Client: The target is a GNAT family N-acetyltransferase: MTLTIEPIAPGDAGEVLTVQRAAFVSEALIYGSADMPPLTQTLEQLRAEIAENDGWVARVDGRLVGAIRAVQDGDLLMIGRIAIAPDMQGEGVGRALLEAAEEASTAAQAELFTGSLSEANIRLYEACGYAQTQRVPQDDGTEQVFLRKRLRPPT

The starting minibinder is: MKFKPYSFKYEYMLYRTVADIKVLAKKKGDDEALKEAIKLEKPAAKGDEGSFDELIELKKKLE

In silico complex, binder last:
């Protein structure tokens, strides 16, 4: 089994949406709502997004099994929409996607966020060198958790 | 700021802006700013760019 990471391409949209929807069902079950952008995004919207935003896909033996979005704004790399196929979770796909986005960037820091109940996500990010920087209360009693990783020494 | 409402960048910038407002408003004890951010978040998240612009202006006022 060979894991490859490649830049996201226009032809990937259908497979990316498929994995994105499958992966984010777990978040919907944790929080009790499917009303979140990764689940409500249409194929047309995703095609338009990947034409304008940087991202990466993971493949195993030709099957797309993961995706990530990463957009640099000045010295900050904003990372999100990390989706791994349910049967490929725990196999290092998330780490590989994060590393590809980080290595391609010239940003000083990377940042991402997740919900406070998303404990597996937080463990993954902390294992990849991210540290929690903020917890912001939400209306449903949970918190939005922001995490950062320094990619380059401070100047 | 012209982002497509369904895009990752739009979502990220929106939630970062709202989070920053919440932190600043709490630090200042500005309950009205907090209520305004909560009011604007839902329309902005559904693609109302006017509401997102108002959130950006609210953040600037708190800074």
């Amino acid at each position: 089994m060979t894991l490859t990471i490649e830049p996201i391409a226009p032809g990937d949209a259908g497979e990316v949406l498929t994995v994105q929807r499958a992966a984010f069902v777990s978040e919907a079950l944790i929080y009790g709502s499917a009303d979140m952008p990764p689940l409500t995004q249409t194929l047309e919207q995703l095609r338009a997004e990947i034409a304008e935003n940087d991202g990466w896909v993971a493949r195993v033996d030709g099957r797309l099994v993961g995706a990530i979005r990463a957009v640099q704004d000045g010295d900050l790399l904003m990372i999100g929409r990390i989706a791994i196929a349910p049967d490929m979770q725990g196999e290092g796909v998330g780490r590989a996607l994060l590393e590809a986005a980080e290595e391609a960037s010239t940003a000083a820091q990377a940042e991402l966020f997740t919900g406070s109940l998303s404990e597996a996500n937080i463990r993954l990010y902390e294992a990849c060198g991210y540290a929690q920087t903020q917890r912001v209360p939400q209306d449903d009693g949970t918190e939005q958790v922001f995490l950062r990783k320094r990619l380059r020494p401070p100047t | 700021m012209k982002f497509k409402p369904y895009s990752f960048k739009y979502e990220y910038m929106l939630y970062r802006t709202v989070a920053d407002i919440k932190v600043l408003a709490k630090k200042k004890g500005d309950d009205e700013a907090l209520k305004e951010a909560i009011k604007l978040e839902k329309p902005a998240a559904k693609g109302d760019e006017g509401s997102f612009d108002e959130l950006i202006e609210l953040k600037k006022k708190l800074e």

Consultant: All structures and binding changes here are computed predictions, not laboratory measurements.

Client: Explain what the binder mutations Y6G, E11D, D31K and K61R do to binding.

Consultant: They are predicted to enhance it, so this candidate becomes the incumbent. Loop residue G6 gives up tyrosine's contact with target Q45, but its backbone now hydrogen-bonds to target R81 as well as Q41. D11 preserves the salt bridge to R81, while K31 and R61 make no lasting contact. The loop may sit better, though no mutation is isolated.

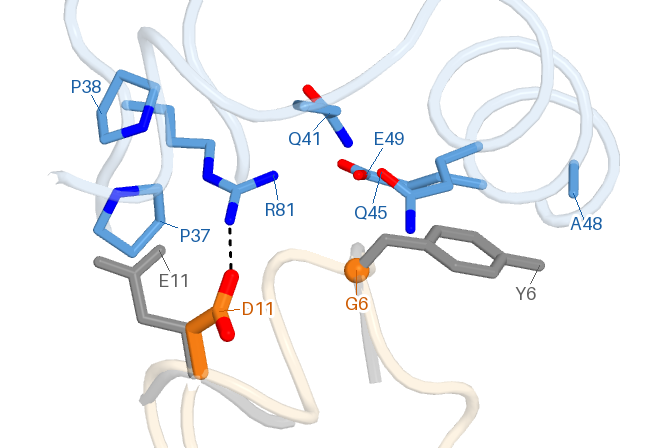
Y6G and E11D near target P37, Q41, Q45 and R81, with old side chains gray, new ones orange and target residues blue. Here and below, any dashes link polar atoms that lie close in one sampled model; only those that persist from model to model count as bonds in the text.

Client: What is the expected effect of P5I, F8L, K22Q and K42Y?

Consultant: Essentially none, so the incumbent stays. In the first helix, L8 loses target V71, M78 and R81 but reaches F113. Q22 trades hydrogen bonds to target P137 and Q138 for Q134 and R135, Y42 bonds to target D35, and I5 stays peripheral. Gains may offset losses.

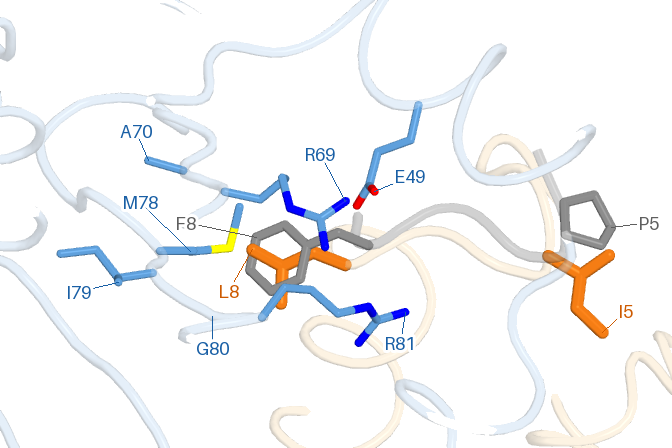
F8L and P5I with target E49, R69, M78 and R81.

Client: True or false: P5H, D11M, Y15W and R16H strengthen binding.

Consultant: False; predicted binding is far weaker. M11 and H16 forfeit the salt bridges to target R81 and E111, a likely cause. W15 keeps tyrosine's partners, and H5 only grazes the target.

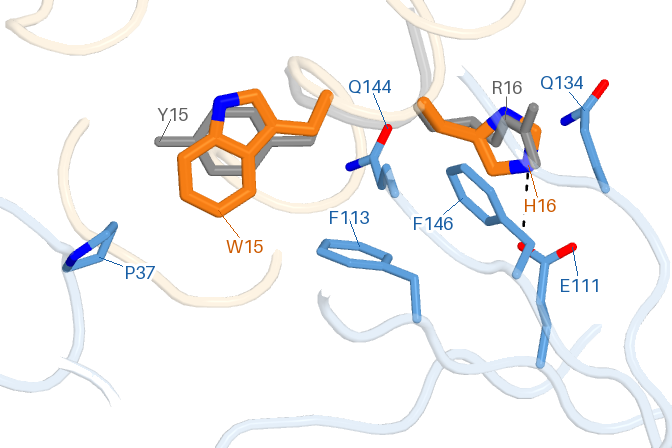
Y15W and R16H with target P37, E111, F113 and Q134.

Client: What do G6A and F8I do?

Consultant: They impair predicted binding. A6 retains the backbone bonds, but I8 loses target M78 while gaining A70, and binder Y12 loses its bond to the target's E111 side chain. Branched isoleucine may fill this site less well than a flat ring.

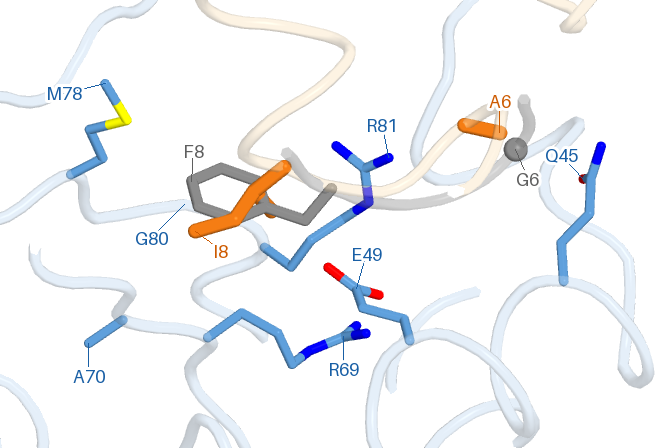
F8I and G6A with target Q45, R69, A70 and M78.

Client: Briefly, what should I expect from M13W and A19M?

Consultant: Much weaker predicted binding. W13 adds contact with target D73, and M19 with Q138 and Q144, yet binder K9, Y15 and K22 all lose interactions. The extra bulk may disturb how the helix lies.

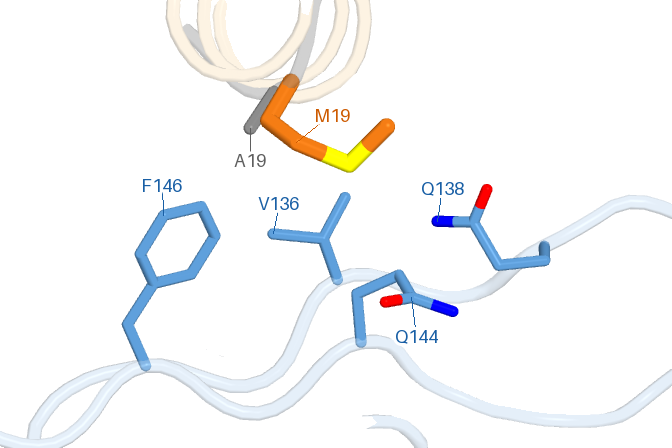
A19M with target V136, Q138, Q144 and F146.

Client: True or false: G6A, D11E, Y15H and V23L improve binding.

Consultant: False; modelled binding is essentially unchanged, and none is kept. A6 and E11 preserve the bonds to target R81. H15 swaps contact with target P37 for a hydrogen bond to Q144, and L23 rests against target Q134 and V136. Either acid seems workable at position 11.

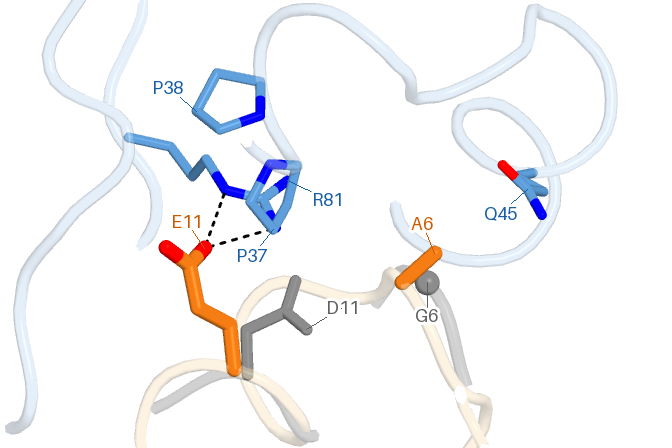
G6A and D11E with target P37, Q45 and R81.

Client: Explain the effect of F8E, D11G, Y12A and K46E.

Consultant: They sharply impair predicted binding, and no reliable bound arrangement emerges. Plausibly, putting charge into F8's site while removing Y12's ring and D11's salt bridge strips too much away. The old K46 hardly reaches the target.

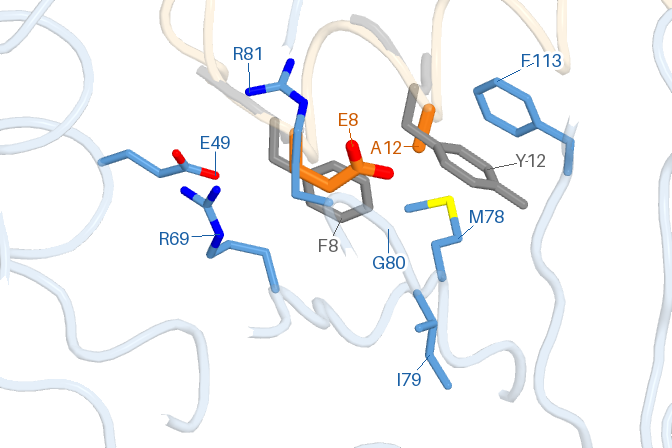
F8E and Y12A with target R69, M78, R81 and F113.

Client: What is expected of Y12W and K22I?

Consultant: They are expected to diminish binding. W12 still lies against target M78, E111 and F113, but lacks tyrosine's hydrogen bonds to E111. I22 keeps target V136 but cannot bond to P137 or Q138 as lysine does. Either polar loss could matter.

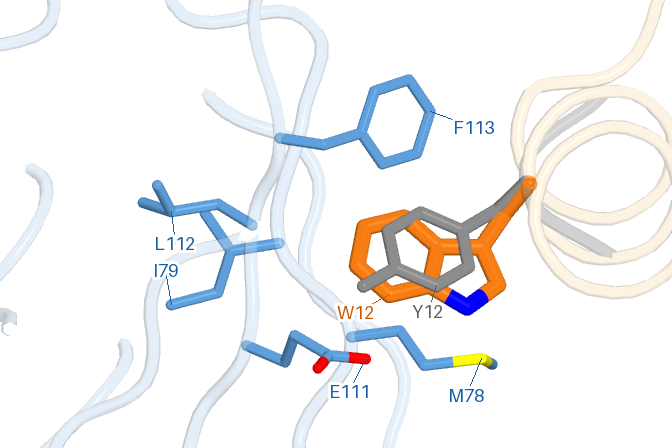
Y12W with target M78, E111 and F113.

Client: True or false: F8Y, D11N, R16Y and A19I strengthen binding.

Consultant: False; predicted binding falls steeply, and the binder cannot be placed reliably. The charges that pair with target R81 and E111 are gone and position 19 is bulkier, but there are no dependable contacts to apportion blame.

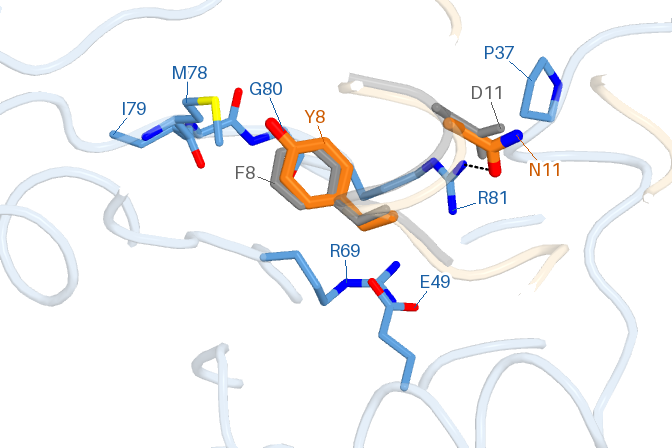
F8Y and D11N with target P37, R69, M78 and R81.

Client: How do P5D, F8Y, K9H and V23L affect binding?

Consultant: They weaken it in the prediction. Y8 adds hydrogen bonds to the target backbone at M78, I79 and G80, and L23 meets target Q134 and V136. H9 loses target M78, while D5 stays marginal. The contacts don't clearly explain the decline, though burying a hydroxyl can cost more than its bonds repay.

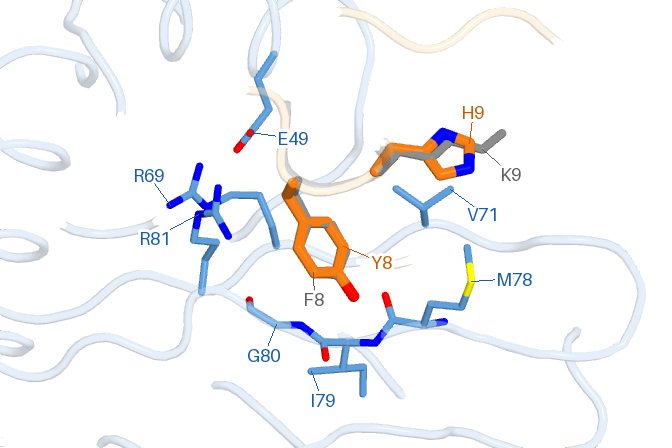
F8Y and K9H with target V71, M78, I79 and G80.

Client: In short, what is the forecast for G6S, Y12H, K22R and I38S?

Consultant: Greatly diminished binding is expected. H12 bonds to the target's E111 side chain but no longer its backbone. S6 loses target Q41, R22 loses V136 and lysine's hydrogen bonds, and S38 lets go of D139. The damage may be cumulative.

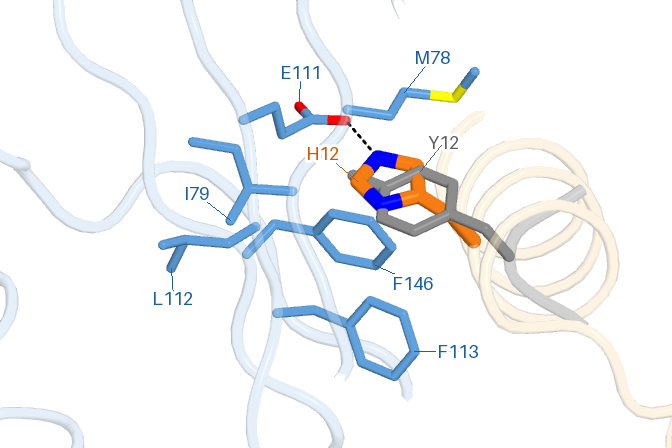
Y12H with target M78, E111, F113 and F146.

Client: True or false: V23I and L34E strengthen binding.

Consultant: True, predicted binding improves, and this candidate becomes the incumbent. In the first helix, valine only brushes target Q134 and V136, whereas the longer I23 nestles against them. Position 34, in the second helix, has no lasting contact either way. That points toward I23, although E34 could help indirectly.

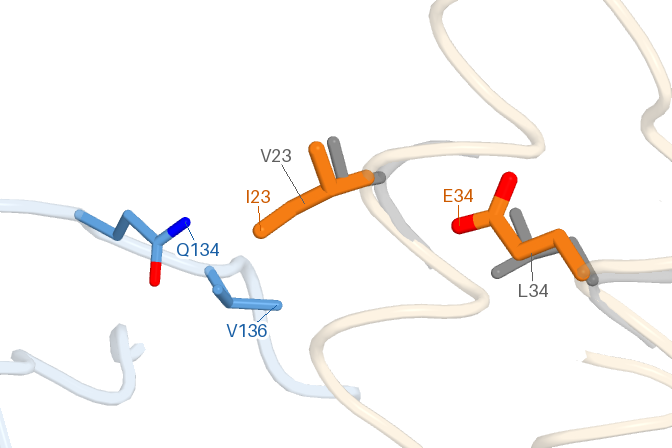
V23I and L34E, with target Q134 and V136.

Client: Explain what K4Y, F8H, K9S and R16Y do.

Consultant: They severely impair modelled binding. Y16 bonds to target R148 but abandons E111, Q134 and F146. H8 gains backbone hydrogen bonds yet loses target V71, and S9 loses M78. Y4's new contacts with target A48 and E52 apparently cannot compensate.

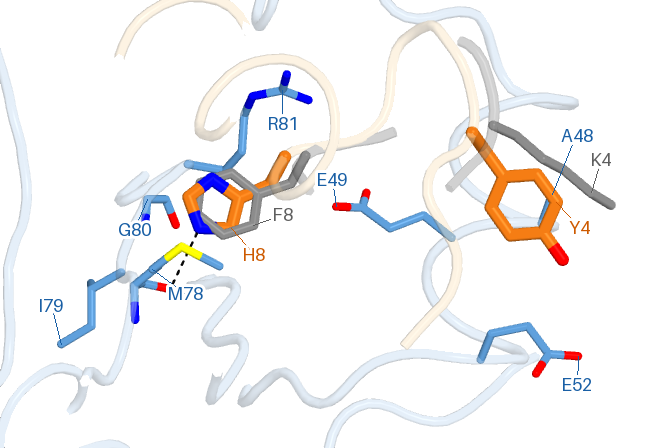
F8H and K4Y with target A48, E52, M78 and G80.

Client: What is the expected effect of P5S, M13R, R16K and K22I?

Consultant: A large drop in predicted binding. R13 exchanges contact with target M78 for a salt bridge to D73. K16 still pairs with target E111, but loses Q134 and sits near the like-charged R148. I22 loses the bond to target P137, and S5 remains peripheral. Salt bridges alone seem insufficient.

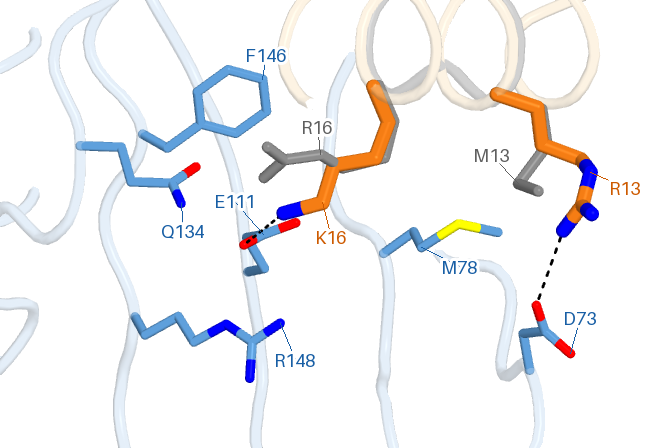
R16K and M13R with target D73, M78, E111, Q134 and R148.

Client: True or false: F8I, D11A, Y12F and K22R improve binding.

Consultant: False; computed binding is far weaker. F12 lacks the hydroxyl that bonds to target E111, A11 cannot pair with target R81, and I8 again loses M78. R22 retains lysine's contacts, so the other mutations look more suspect.

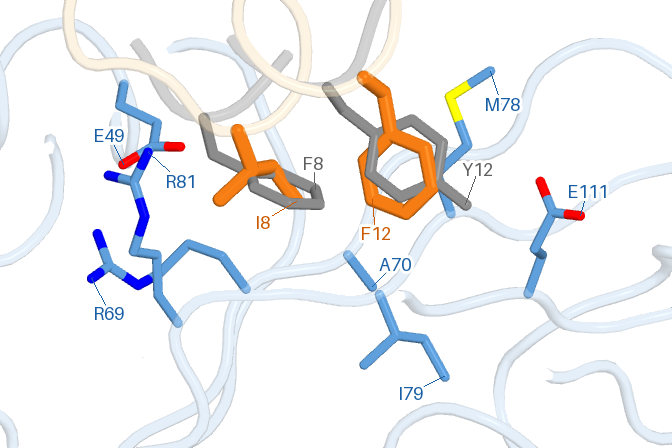
F8I and Y12F with target R69, M78, R81 and E111.

Client: What do S7L and Y15L do to binding?

Consultant: They leave predicted binding about unchanged, and the incumbent stands. Loop residue L7 adds target Q45. L15 keeps target F113 and exchanges P37 for Q144 and F146, suggesting that position 15 need not be aromatic.

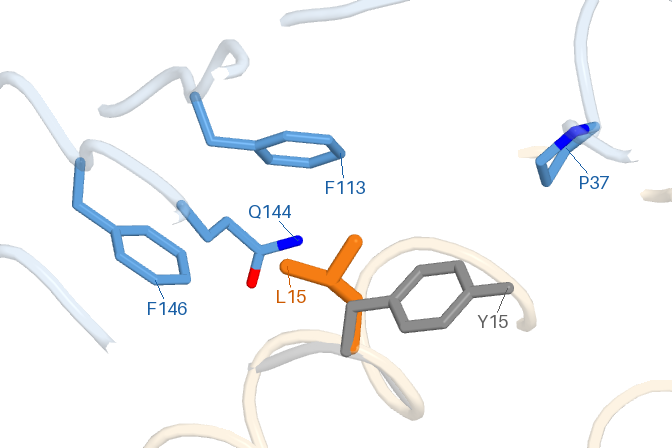
Y15L with target P37, F113, Q144 and F146.

Client: What should I expect from Y12F, A19D, K22A and I38T?

Consultant: Binding is expected to diminish greatly. F12 again cannot hydrogen-bond to target E111. D19 puts charge beside the hydrophobic target V136 and loses F146, while A22 and the unmutated I23 lose their contacts. T38 stays marginal. That end of the first helix appears to loosen.

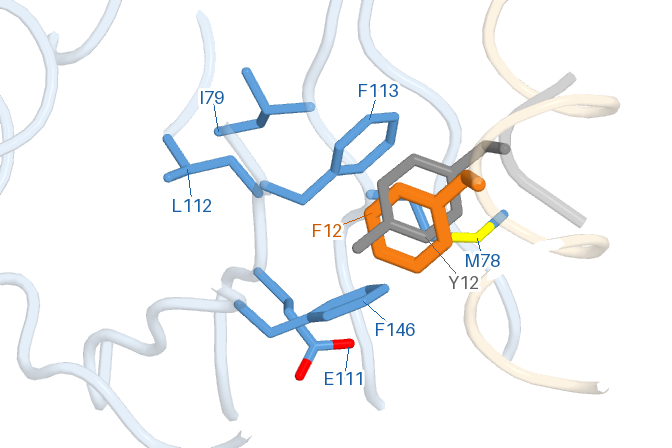
Y12F with target M78, E111, F113 and F146.

Client: True or false: F8W and D11R strengthen binding.

Consultant: False; predicted binding gets much weaker. R11 replaces the salt bridge to target R81 with a like charge. W8 keeps phenylalanine's partners, but binder G6 loses target Q41 and S7 loses E49. Repulsion, crowding or both could be responsible.

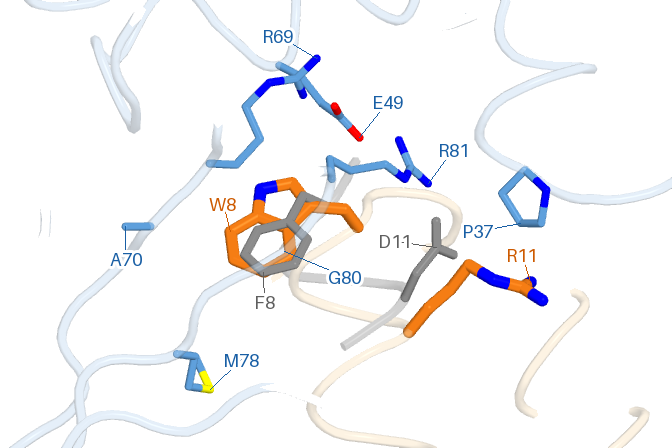
F8W and D11R with target P37, E49, R69 and R81.

Client: Explain what F8Y and Y12M do.

Consultant: They strongly impair predicted binding. Y8 again bonds to the target backbone, while M12 keeps target M78 and F113 but loses E111 entirely. The earlier F8Y candidate with Y12 intact and a reliable placement declines less, hinting that Y12M matters, though the other mutations differ.

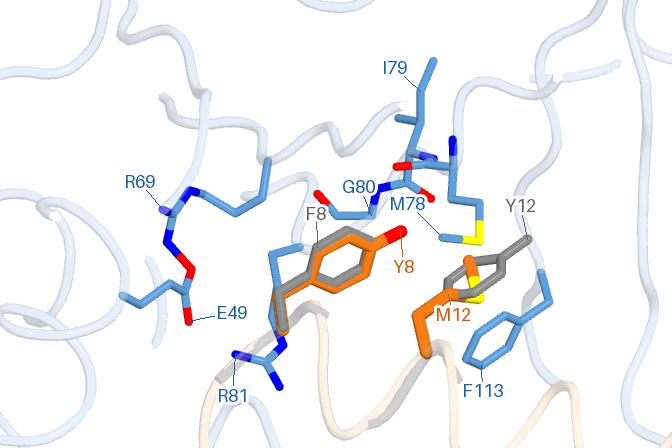
F8Y and Y12M with target M78, I79, G80 and F113.

Client: Which design comes out best overall?

Consultant: The incumbent carrying Y6G, E11D, V23I, D31K, L34E and K61R. It is predicted to bind better than the start, with a confidently modelled interface: MKFKPGSFKYDYMLYRTVADIKILAKKKGDKEAEKEAIKLEKPAAKGDEGSFDELIELKKRLE

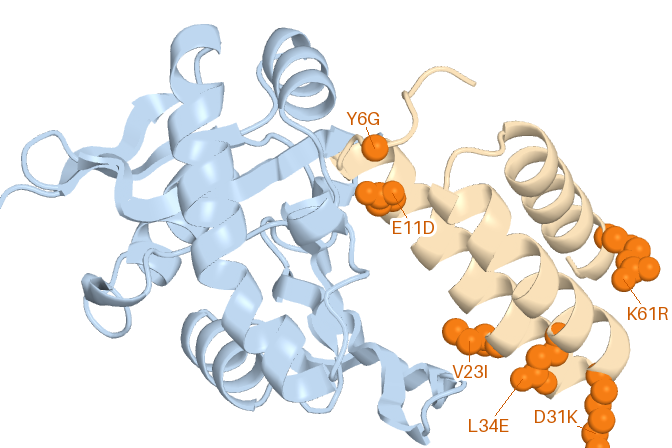
The final complex, with the target pale blue, the binder pale orange and side chains that differ from the start as orange spheres.

Client: What does this target want from a binder?

Consultant: The predictions favor an interface carried by the first helix and the loop before it, though mutations always come in groups, so individual roles are inferred. Binder F8 fills the site formed by target R69, V71 and M78 through R81; only leucine substitutes without an overall decline. Y12 supplies a ring for target M78 and F113 and a hydroxyl for E111. Position 11 wants an acid facing target R81, and position 16 an arginine spanning target E111, Q134 and F146.

Around that core, they favor a small residue at 6, methionine at 13, alanine at 19, a hydrogen-bond donor such as lysine or glutamine at 22, and isoleucine at 23 against target Q134 and V136. Position 15 is more forgiving. They argue against replacing Y12 or R16, removing the negative charge at 11, adding bulk or charge at 13 or 19, and putting polar or larger side chains at 8, even when these bring extra contacts.